Mutating a nanobody against a glycerol acyltransferase

The target is a glycerol acyltransferase from Nevskiaceae, or possibly one domain of it: MDREDRIAIGAHVPRRQRPLLRRLGRAVLRSFGWRLQVTVPDVPKLVVIAAPHTSNWDFVFGMAAVLALDLDVHWLGKHTLFRGIWGRPLRALGGIAVDRQAAGGVVRQSSDAFVAHEQLIIALAPEGTRSRVARWKRGFYHIATAADVPVLVAYIDYRTRTVGANLLVWPTGDWDRDMRPVFAFYDGVTPKRPADFATEPPLPAPSRATATARR

The starting nanobody, numbered sequentially along its chain, is: QVQLQESGGGLVQPGGSLRLSCAASGFTFGNVFMNWVRQAPGEGREWVSSIHLARGLTYYADSVKGRFTIARDNVKNTLYLLMDSLKSDDTAVYYCARSVSWIPDIIDEFDSWGQGTQVTVSS

Folding the sequences together gives this model.
Amino acid sequence: MDREDRIAIGAHVPRRQRPLLRRLGRAVLRSFGWRLQVTVPDVPKLVVIAAPHTSNWDFVFGMAAVLALDLDVHWLGKHTLFRGIWGRPLRALGGIAVDRQAAGGVVRQSSDAFVAHEQLIIALAPEGTRSRVARWKRGFYHIATAADVPVLVAYIDYRTRTVGANLLVWPTGDWDRDMRPVFAFYDGVTPKRPADFATEPPLPAPSRATATARR
Amino acid sequence: QVQLQESGGGLVQPGGSLRLSCAASGFTFGNVFMNWVRQAPGEGREWVSSIHLARGLTYYADSVKGRFTIARDNVKNTLYLLMDSLKSDDTAVYYCARSVSWIPDIIDEFDSWGQGTQVTVSS
């Protein structure tokens, strides 16, 4: 029986303090047979990236995990999602409406929020959509670098029915070095719709072509 | 370019103590992790302890918790492992390693390794 939850959350990590929602989150995960593999460092501020994000079920299980862990997570969503009758419930669950075409953008808004609060978790999806994307958006990296906070790498693995968040990176300023272990980690994760998930491929190596041409 | 050199190993009796050192060069002590890993004869590598150099956050394997202490000196660019209450099970080659990331119990993405120092605990 190797499907136990593993949960270690630092004392200064922001908590929602909502016991009924915690029970609801646990009930959802238990009802669908999902496990938690979560290690959150003892820090008051962090960025969480959540991938692969290939289906609406990712939100259901991700939110259930956040509630079950009693975490005060603020996640960024398209502002159109918050129109109509869904706006208030989604904001109550920590949703923040973002107009990606507005001046200032996600990076500035998130950076301002980190300055304004002593404790804050911002969560976002680096692919930007649930469809295949050739390159990851780097906003989360710029946010984490500017705020001097770690990136916690969250995942949802449908093969093992696991919601996890246990890979930790502090940005060093070198995207390729920092992200190499993150991309390697995600290569081992099974999304619900694998064809829609991608990590960045390495760029071609043009200087090699000059060297091999002389053989 | 990154160079890691362990020292301080040796022969010690059960219940004894040792202090391992890892001299580091070729990178800025900062937003990276330093790690101790050990390998007993004929076995795979086992993660022992980790520290985030800038923040001082520390982590320990269950097998060493309460007996070992990881520390760093950012001025001297040196990592330490203070080992108390040593057991014969602690006999291994001890390596220091650097990483930009950390996952509990996982060593797959450590990007620089030292040569290792032998610790032998025998009566």

Every structure here is predicted, and every verdict on binding is computed from those models rather than measured.

Problem: What does L57V, in the nanobody's CDR2 loop, do?

Solution: It comes out behind in the prediction. L57 rests against the target's W170, and with valine the complex cannot be modelled reliably. The shorter side chain may fall short of the tryptophan. The starting design remains the parent, the best design so far, on which the next step builds.

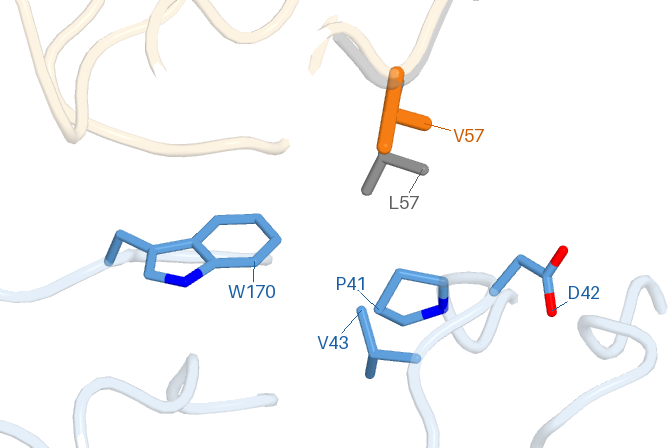
L57V laid onto the parent's pose, with the old side chain gray, the new one orange, and target residues P41, D42, V43 and W170 blue. Throughout, dashed lines are the polar contacts of just the one model drawn; a bond that most other predictions lack is treated as absent in the text.

Problem: How does W102F, in CDR3, compare?

Solution: This mutation is predicted to be harmful. W102 lies against the target's T39 and makes a backbone-to-backbone hydrogen bond with its strand residue L168. The variant has no dependable placement. Phenylalanine has the same backbone, so the larger indole ring probably helps seat the loop.

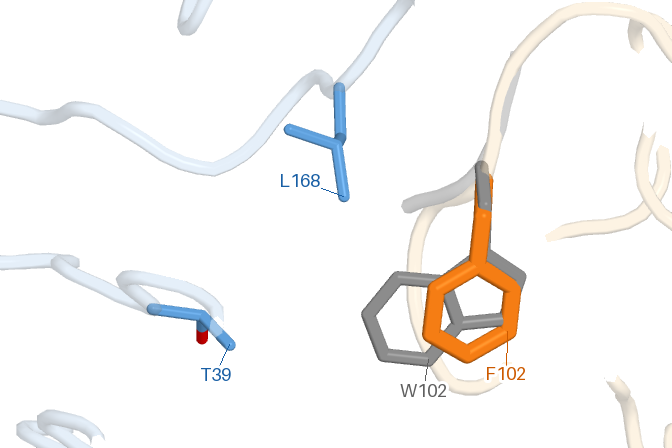
W102F overlaid on the parent's pose, with target T39 and L168.

Problem: What happens when R55Y, Y59L and P104Q are made together?

Solution: The trio comes out behind in the prediction. R55 forms a salt bridge with the target's D148, hydrogen bonds to that residue's backbone and leans on W170. Y59 only grazes target P41 and L168, while P104 sits against T39. Tyrosine cannot supply the positive charge, but with three changes and no trustworthy pose, the blame cannot be assigned.

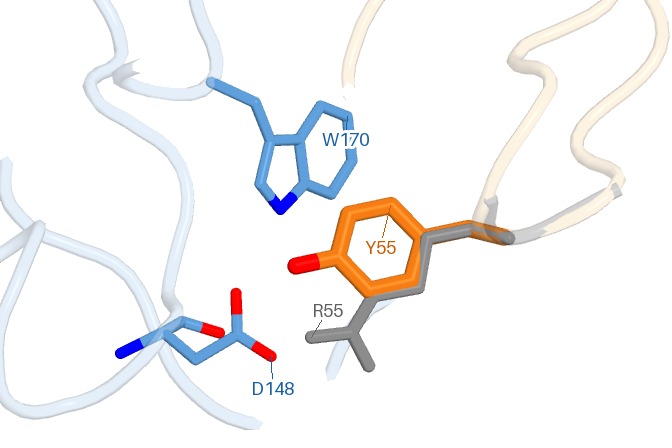
R55Y overlaid on the parent's pose, with target D148 and W170.

Problem: What about V100L in CDR3?

Solution: The prediction puts it behind the parent. V100 nestles against R177 and P181 on a target helix, whereas the leucine variant finds no clear position. The extra carbon may be hard to accommodate there.

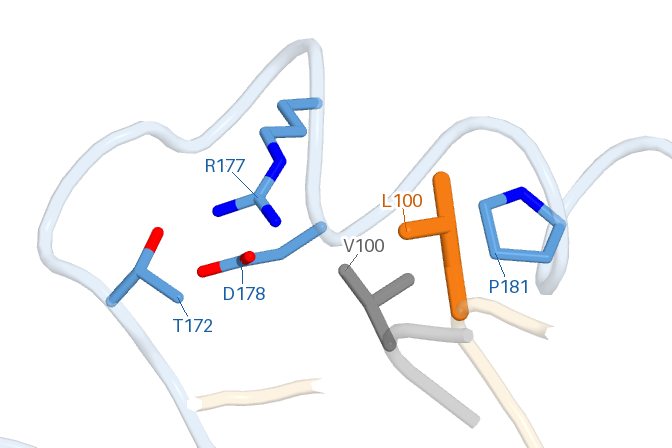
V100L beside target T172, R177, D178 and P181.

Problem: How does L57G fare?

Solution: It is predicted to be harmful. Glycine removes the side chain that meets the target's W170, and the model becomes uncertain. Together with the valine result, this suggests that leucine's reach matters.

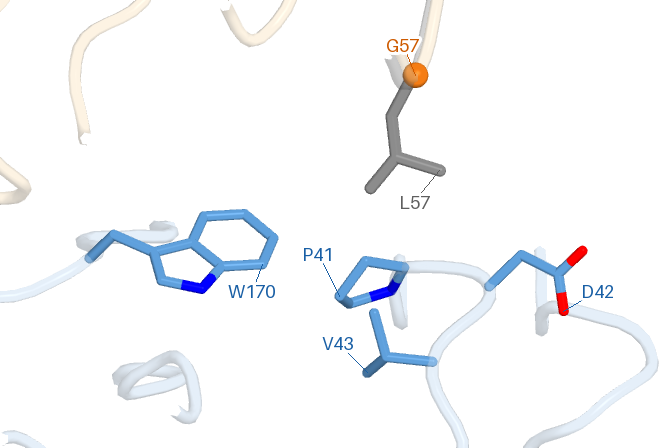
L57G laid onto the parent's pose, near target P41, D42, V43 and W170.

Problem: What does Y59I do in CDR2?

Solution: It comes out ahead in the prediction and becomes the parent. Where tyrosine merely brushes the target's P41 and L168, isoleucine settles against P41, a nonpolar pairing that may explain the gain. Nanobody L57 also picks up target P41 and V43, and S101 reaches L167, although F33 loses touch with L168.

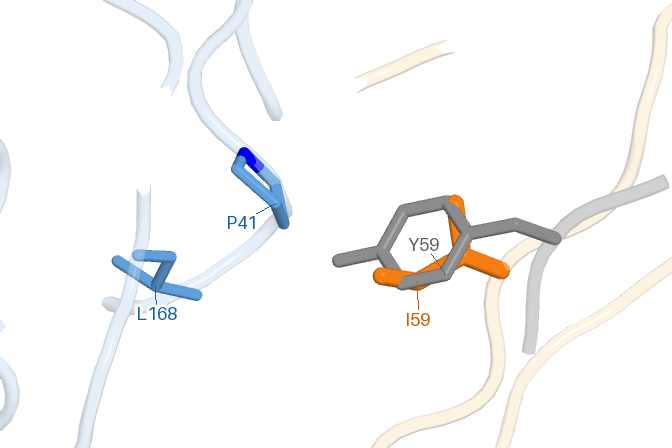
Y59I with target P41 and L168.

Problem: What is the effect of S101M in CDR3?

Solution: The variant falls far behind in the prediction. The small serine fits against the target's L167 and P181, and methionine leaves no convincing pose. Its long side chain may be the wrong shape for this space between strand and helix.

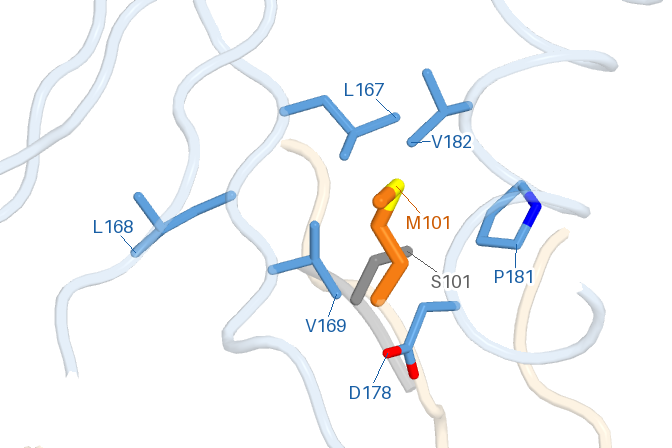
S101M overlaid on the parent's pose, near target L167, V169 and P181.

Problem: How does F33M, in CDR1, compare?

Solution: It is predicted to be very harmful. F33 presses on the target's W170, and the methionine variant cannot be placed with confidence. A flexible chain is probably a poor substitute for a flat, rigid ring here.

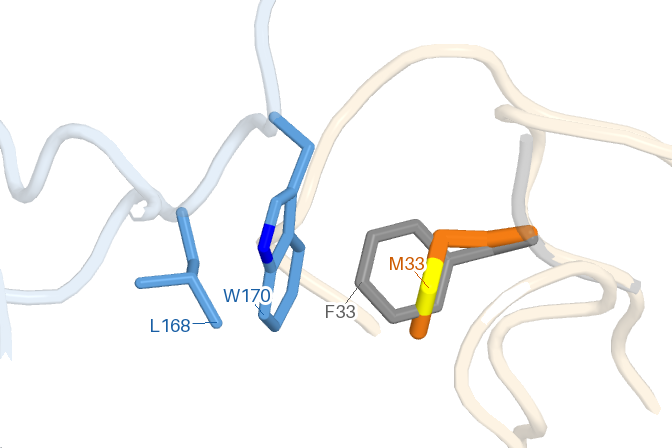
F33M laid onto the parent's pose, with target L168 and W170.

Problem: What happens with S101F?

Solution: It lands far behind the parent in the prediction. Serine's contacts with target L167 and P181 give way to an unreliable model. Like methionine, phenylalanine extends well out from the backbone and may crowd the site.

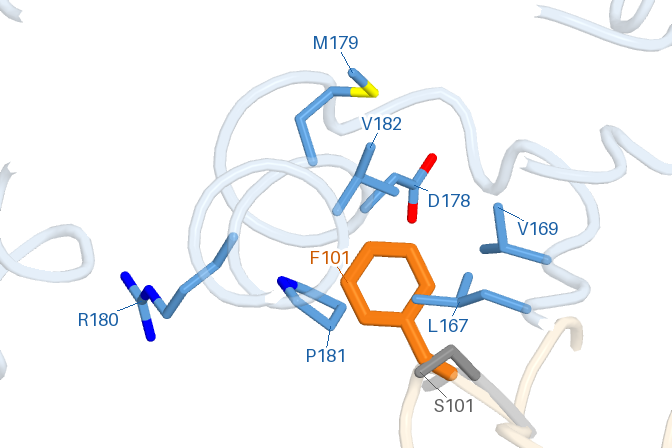
S101F overlaid on the parent's pose, near target L167, V169, D178 and P181.

Problem: What does F110V, in CDR3, change?

Solution: It comes out far ahead in the prediction and joins I59 in the parent. Neither residue at 110 touches the target consistently, so direct contacts do not explain the gain. The pose shifts, bringing nanobody I103 onto target F185 and parting nanobody R98 from the similarly charged target R177. Meanwhile, N31 loses its hydrogen bond to the target's P171 backbone, and S101 leaves L167. The smaller residue may let CDR3 settle differently.

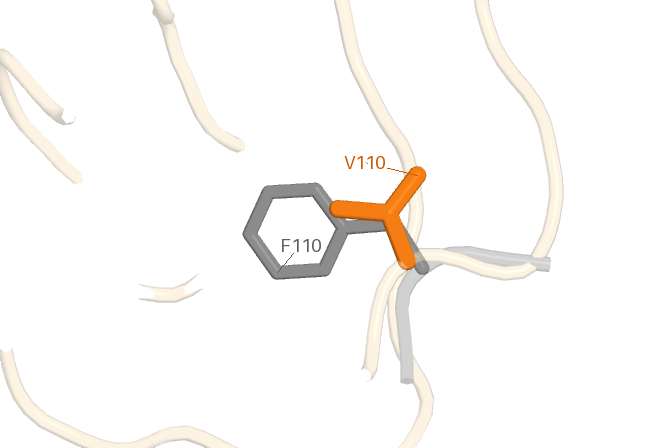
F110V, with no target residue close enough to draw.

Problem: How does R55K fare on its own?

Solution: It is predicted to be harmless, coming out about level, and the parent keeps arginine. Lysine preserves the salt bridge to target D148 and the contact with W170, while the pose shifts and S101 regains target L167. Either long, positive side chain seems to serve.

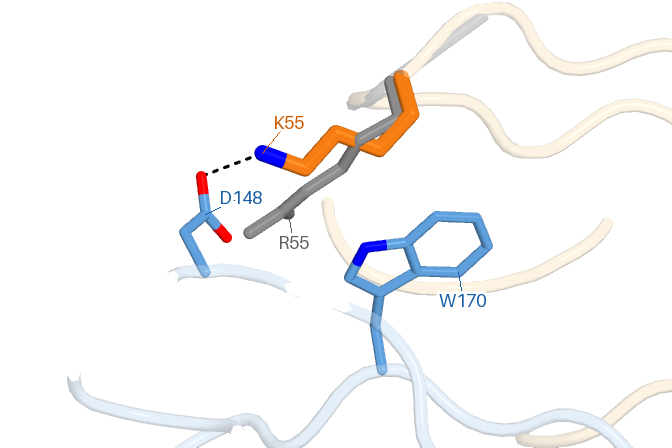
R55K beside target D148 and W170.

Problem: What about V32E in CDR1?

Solution: The prediction places it far behind. Valine only skims the target's R177, while glutamate forms a salt bridge with it in a shifted pose. That contact does not explain the loss. Perhaps burying a charge, or disturbing the loop, costs more than the bridge returns.

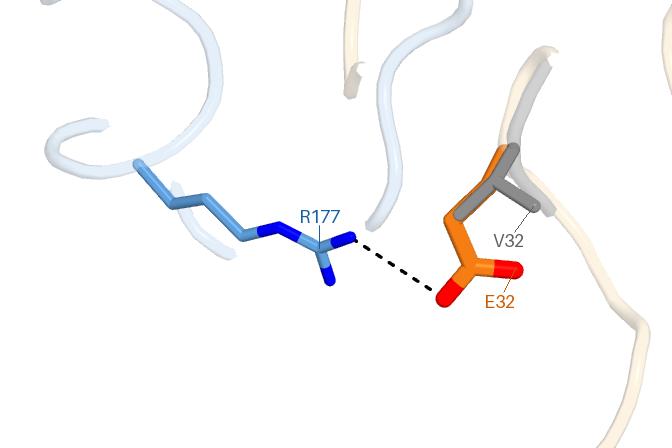
V32E beside target R177.

Problem: What does I106R do in CDR3?

Solution: This step is predicted to be harmful. Isoleucine has no lasting target contact, and arginine just brushes the target's F185, A211 and T212. As the pose moves, nanobody N31 regains target W170 and the P171 backbone, but R98 returns close to target R177. That repulsion may contribute.

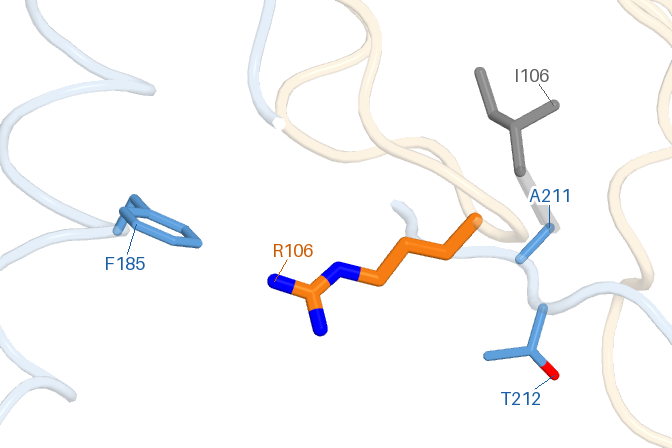
I106R with target F185, A211 and T212.

Problem: How does W102V compare?

Solution: It comes out far behind in the prediction. In this parent, W102 covers the target's T39 and P41 and holds its backbone hydrogen bond to L168. Valine yields no credible pose. As with phenylalanine, a smaller side chain appears unable to replace tryptophan's broad surface.

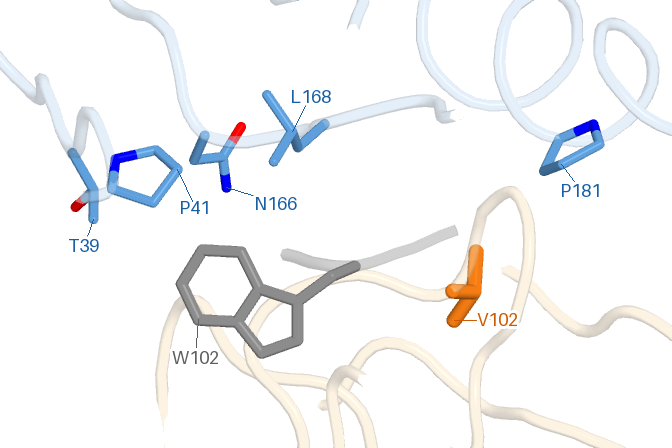
W102V near target T39, P41 and L168.

Problem: What happens when R55K, I59W and S101I are combined?

Solution: The set is predicted to be helpful, and all three mutations enter the parent. K55 keeps target D148 and W170, W59 trades P41 for L168, and I101 touches L167, V169 and P181, where serine meets only P181. In the shifted pose, nanobody N31 recovers target W170 and the P171 backbone, and F33 recovers L168. L57 lets go of target P41 and V43, and W102 also loses P41.

Compact, branched isoleucine may fill a nonpolar hollow that methionine and phenylalanine overrun, though those were tried on an earlier parent. Lysine alone makes little difference, and neither of the other mutations is isolated, so the credit stays with the set.

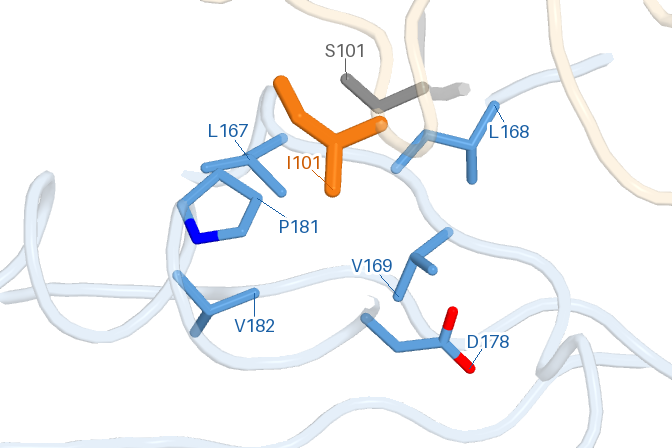
S101I among target L167, V169 and P181.

Problem: What is the effect of D105Y in CDR3?

Solution: It trails the parent in the prediction. D105 forms a salt bridge with the target's R6, while tyrosine finds no stable partner. Nanobody E109 gains a contact with target P181, and D111 a salt bridge with target R177, but these apparently do not cover the loss.

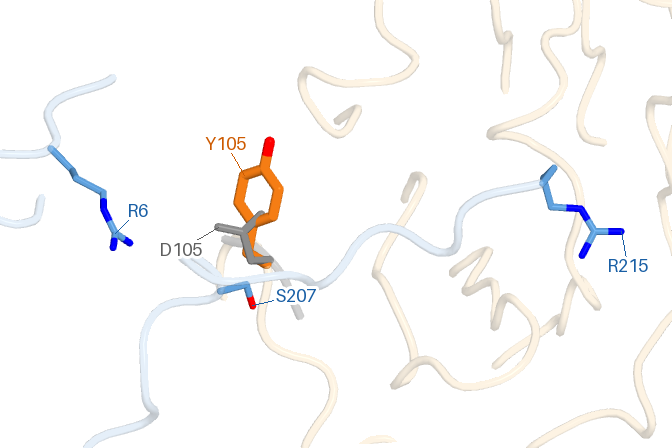
D105Y with target R6, S207 and R215.

Problem: How does F33Y fare?

Solution: It is predicted to be very harmful. F33 lies against the target's L168 and W170, and adding a hydroxyl leaves the pose in doubt. Given the methionine result, this spot seems to need phenylalanine's particular shape, with little room for a polar tip.

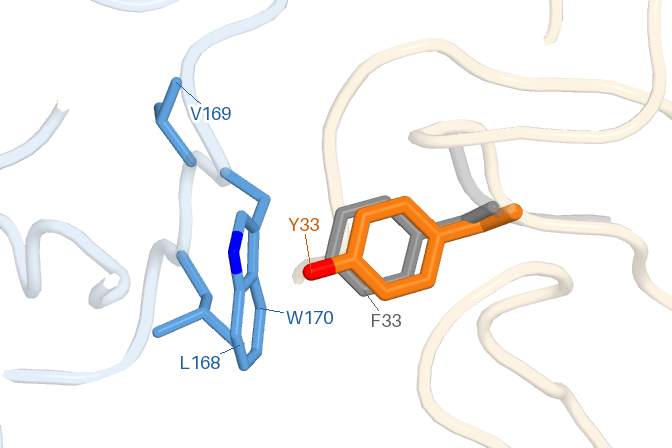
F33Y beside target L168, V169 and W170.

The best design overall carries R55K, Y59W, S101I and F110V relative to the start. It comes out far ahead of the start in the prediction, with a confidently modelled interface.

Its sequence is: QVQLQESGGGLVQPGGSLRLSCAASGFTFGNVFMNWVRQAPGEGREWVSSIHLAKGLTWYADSVKGRFTIARDNVKNTLYLLMDSLKSDDTAVYYCARSVIWIPDIIDEVDSWGQGTQVTVSS

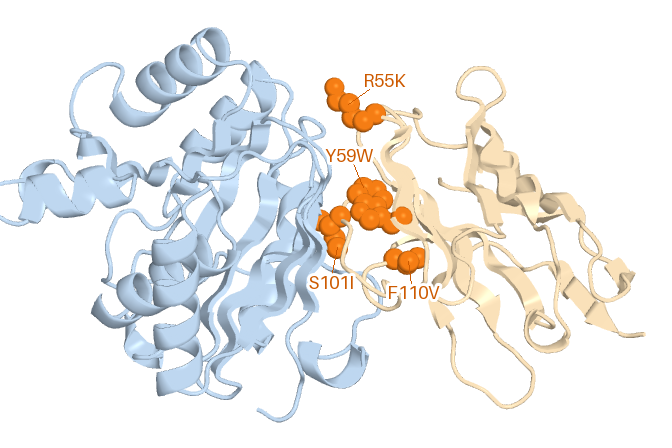
The whole final complex, with the target pale blue, the nanobody pale orange and the side chains that differ from the start as orange spheres.

The predictions favor a binder that surrounds the target's W170 and covers the nonpolar strand leading up to it. Nanobody N31, F33, H52, K55 and L57 gather around that tryptophan, with phenylalanine preferred at 33, leucine at 57, and lysine or arginine at 55 to pair with target D148. Position 59 does well with a hydrophobic side chain that reaches target P41 or L168.

In CDR3, the models favor valine at 100 against the target helix, tryptophan at 102 over T39 with its backbone bonded to L168, and aspartate at 105 for target R6. Isoleucine at 101 suits the space by target L167, V169 and P181, at least alongside K55 and W59, while I103 extends the cover to F185. Valine is preferred to phenylalanine at 110, despite having no steady contact.

The predictions argue against shrinking nanobody positions 57 and 102, lengthening 100, and placing methionine or phenylalanine at 101. They also disfavor methionine or tyrosine at 33, losing the acid at 105, and introducing arginine at 106 or glutamate at 32, even though that glutamate gains a salt bridge.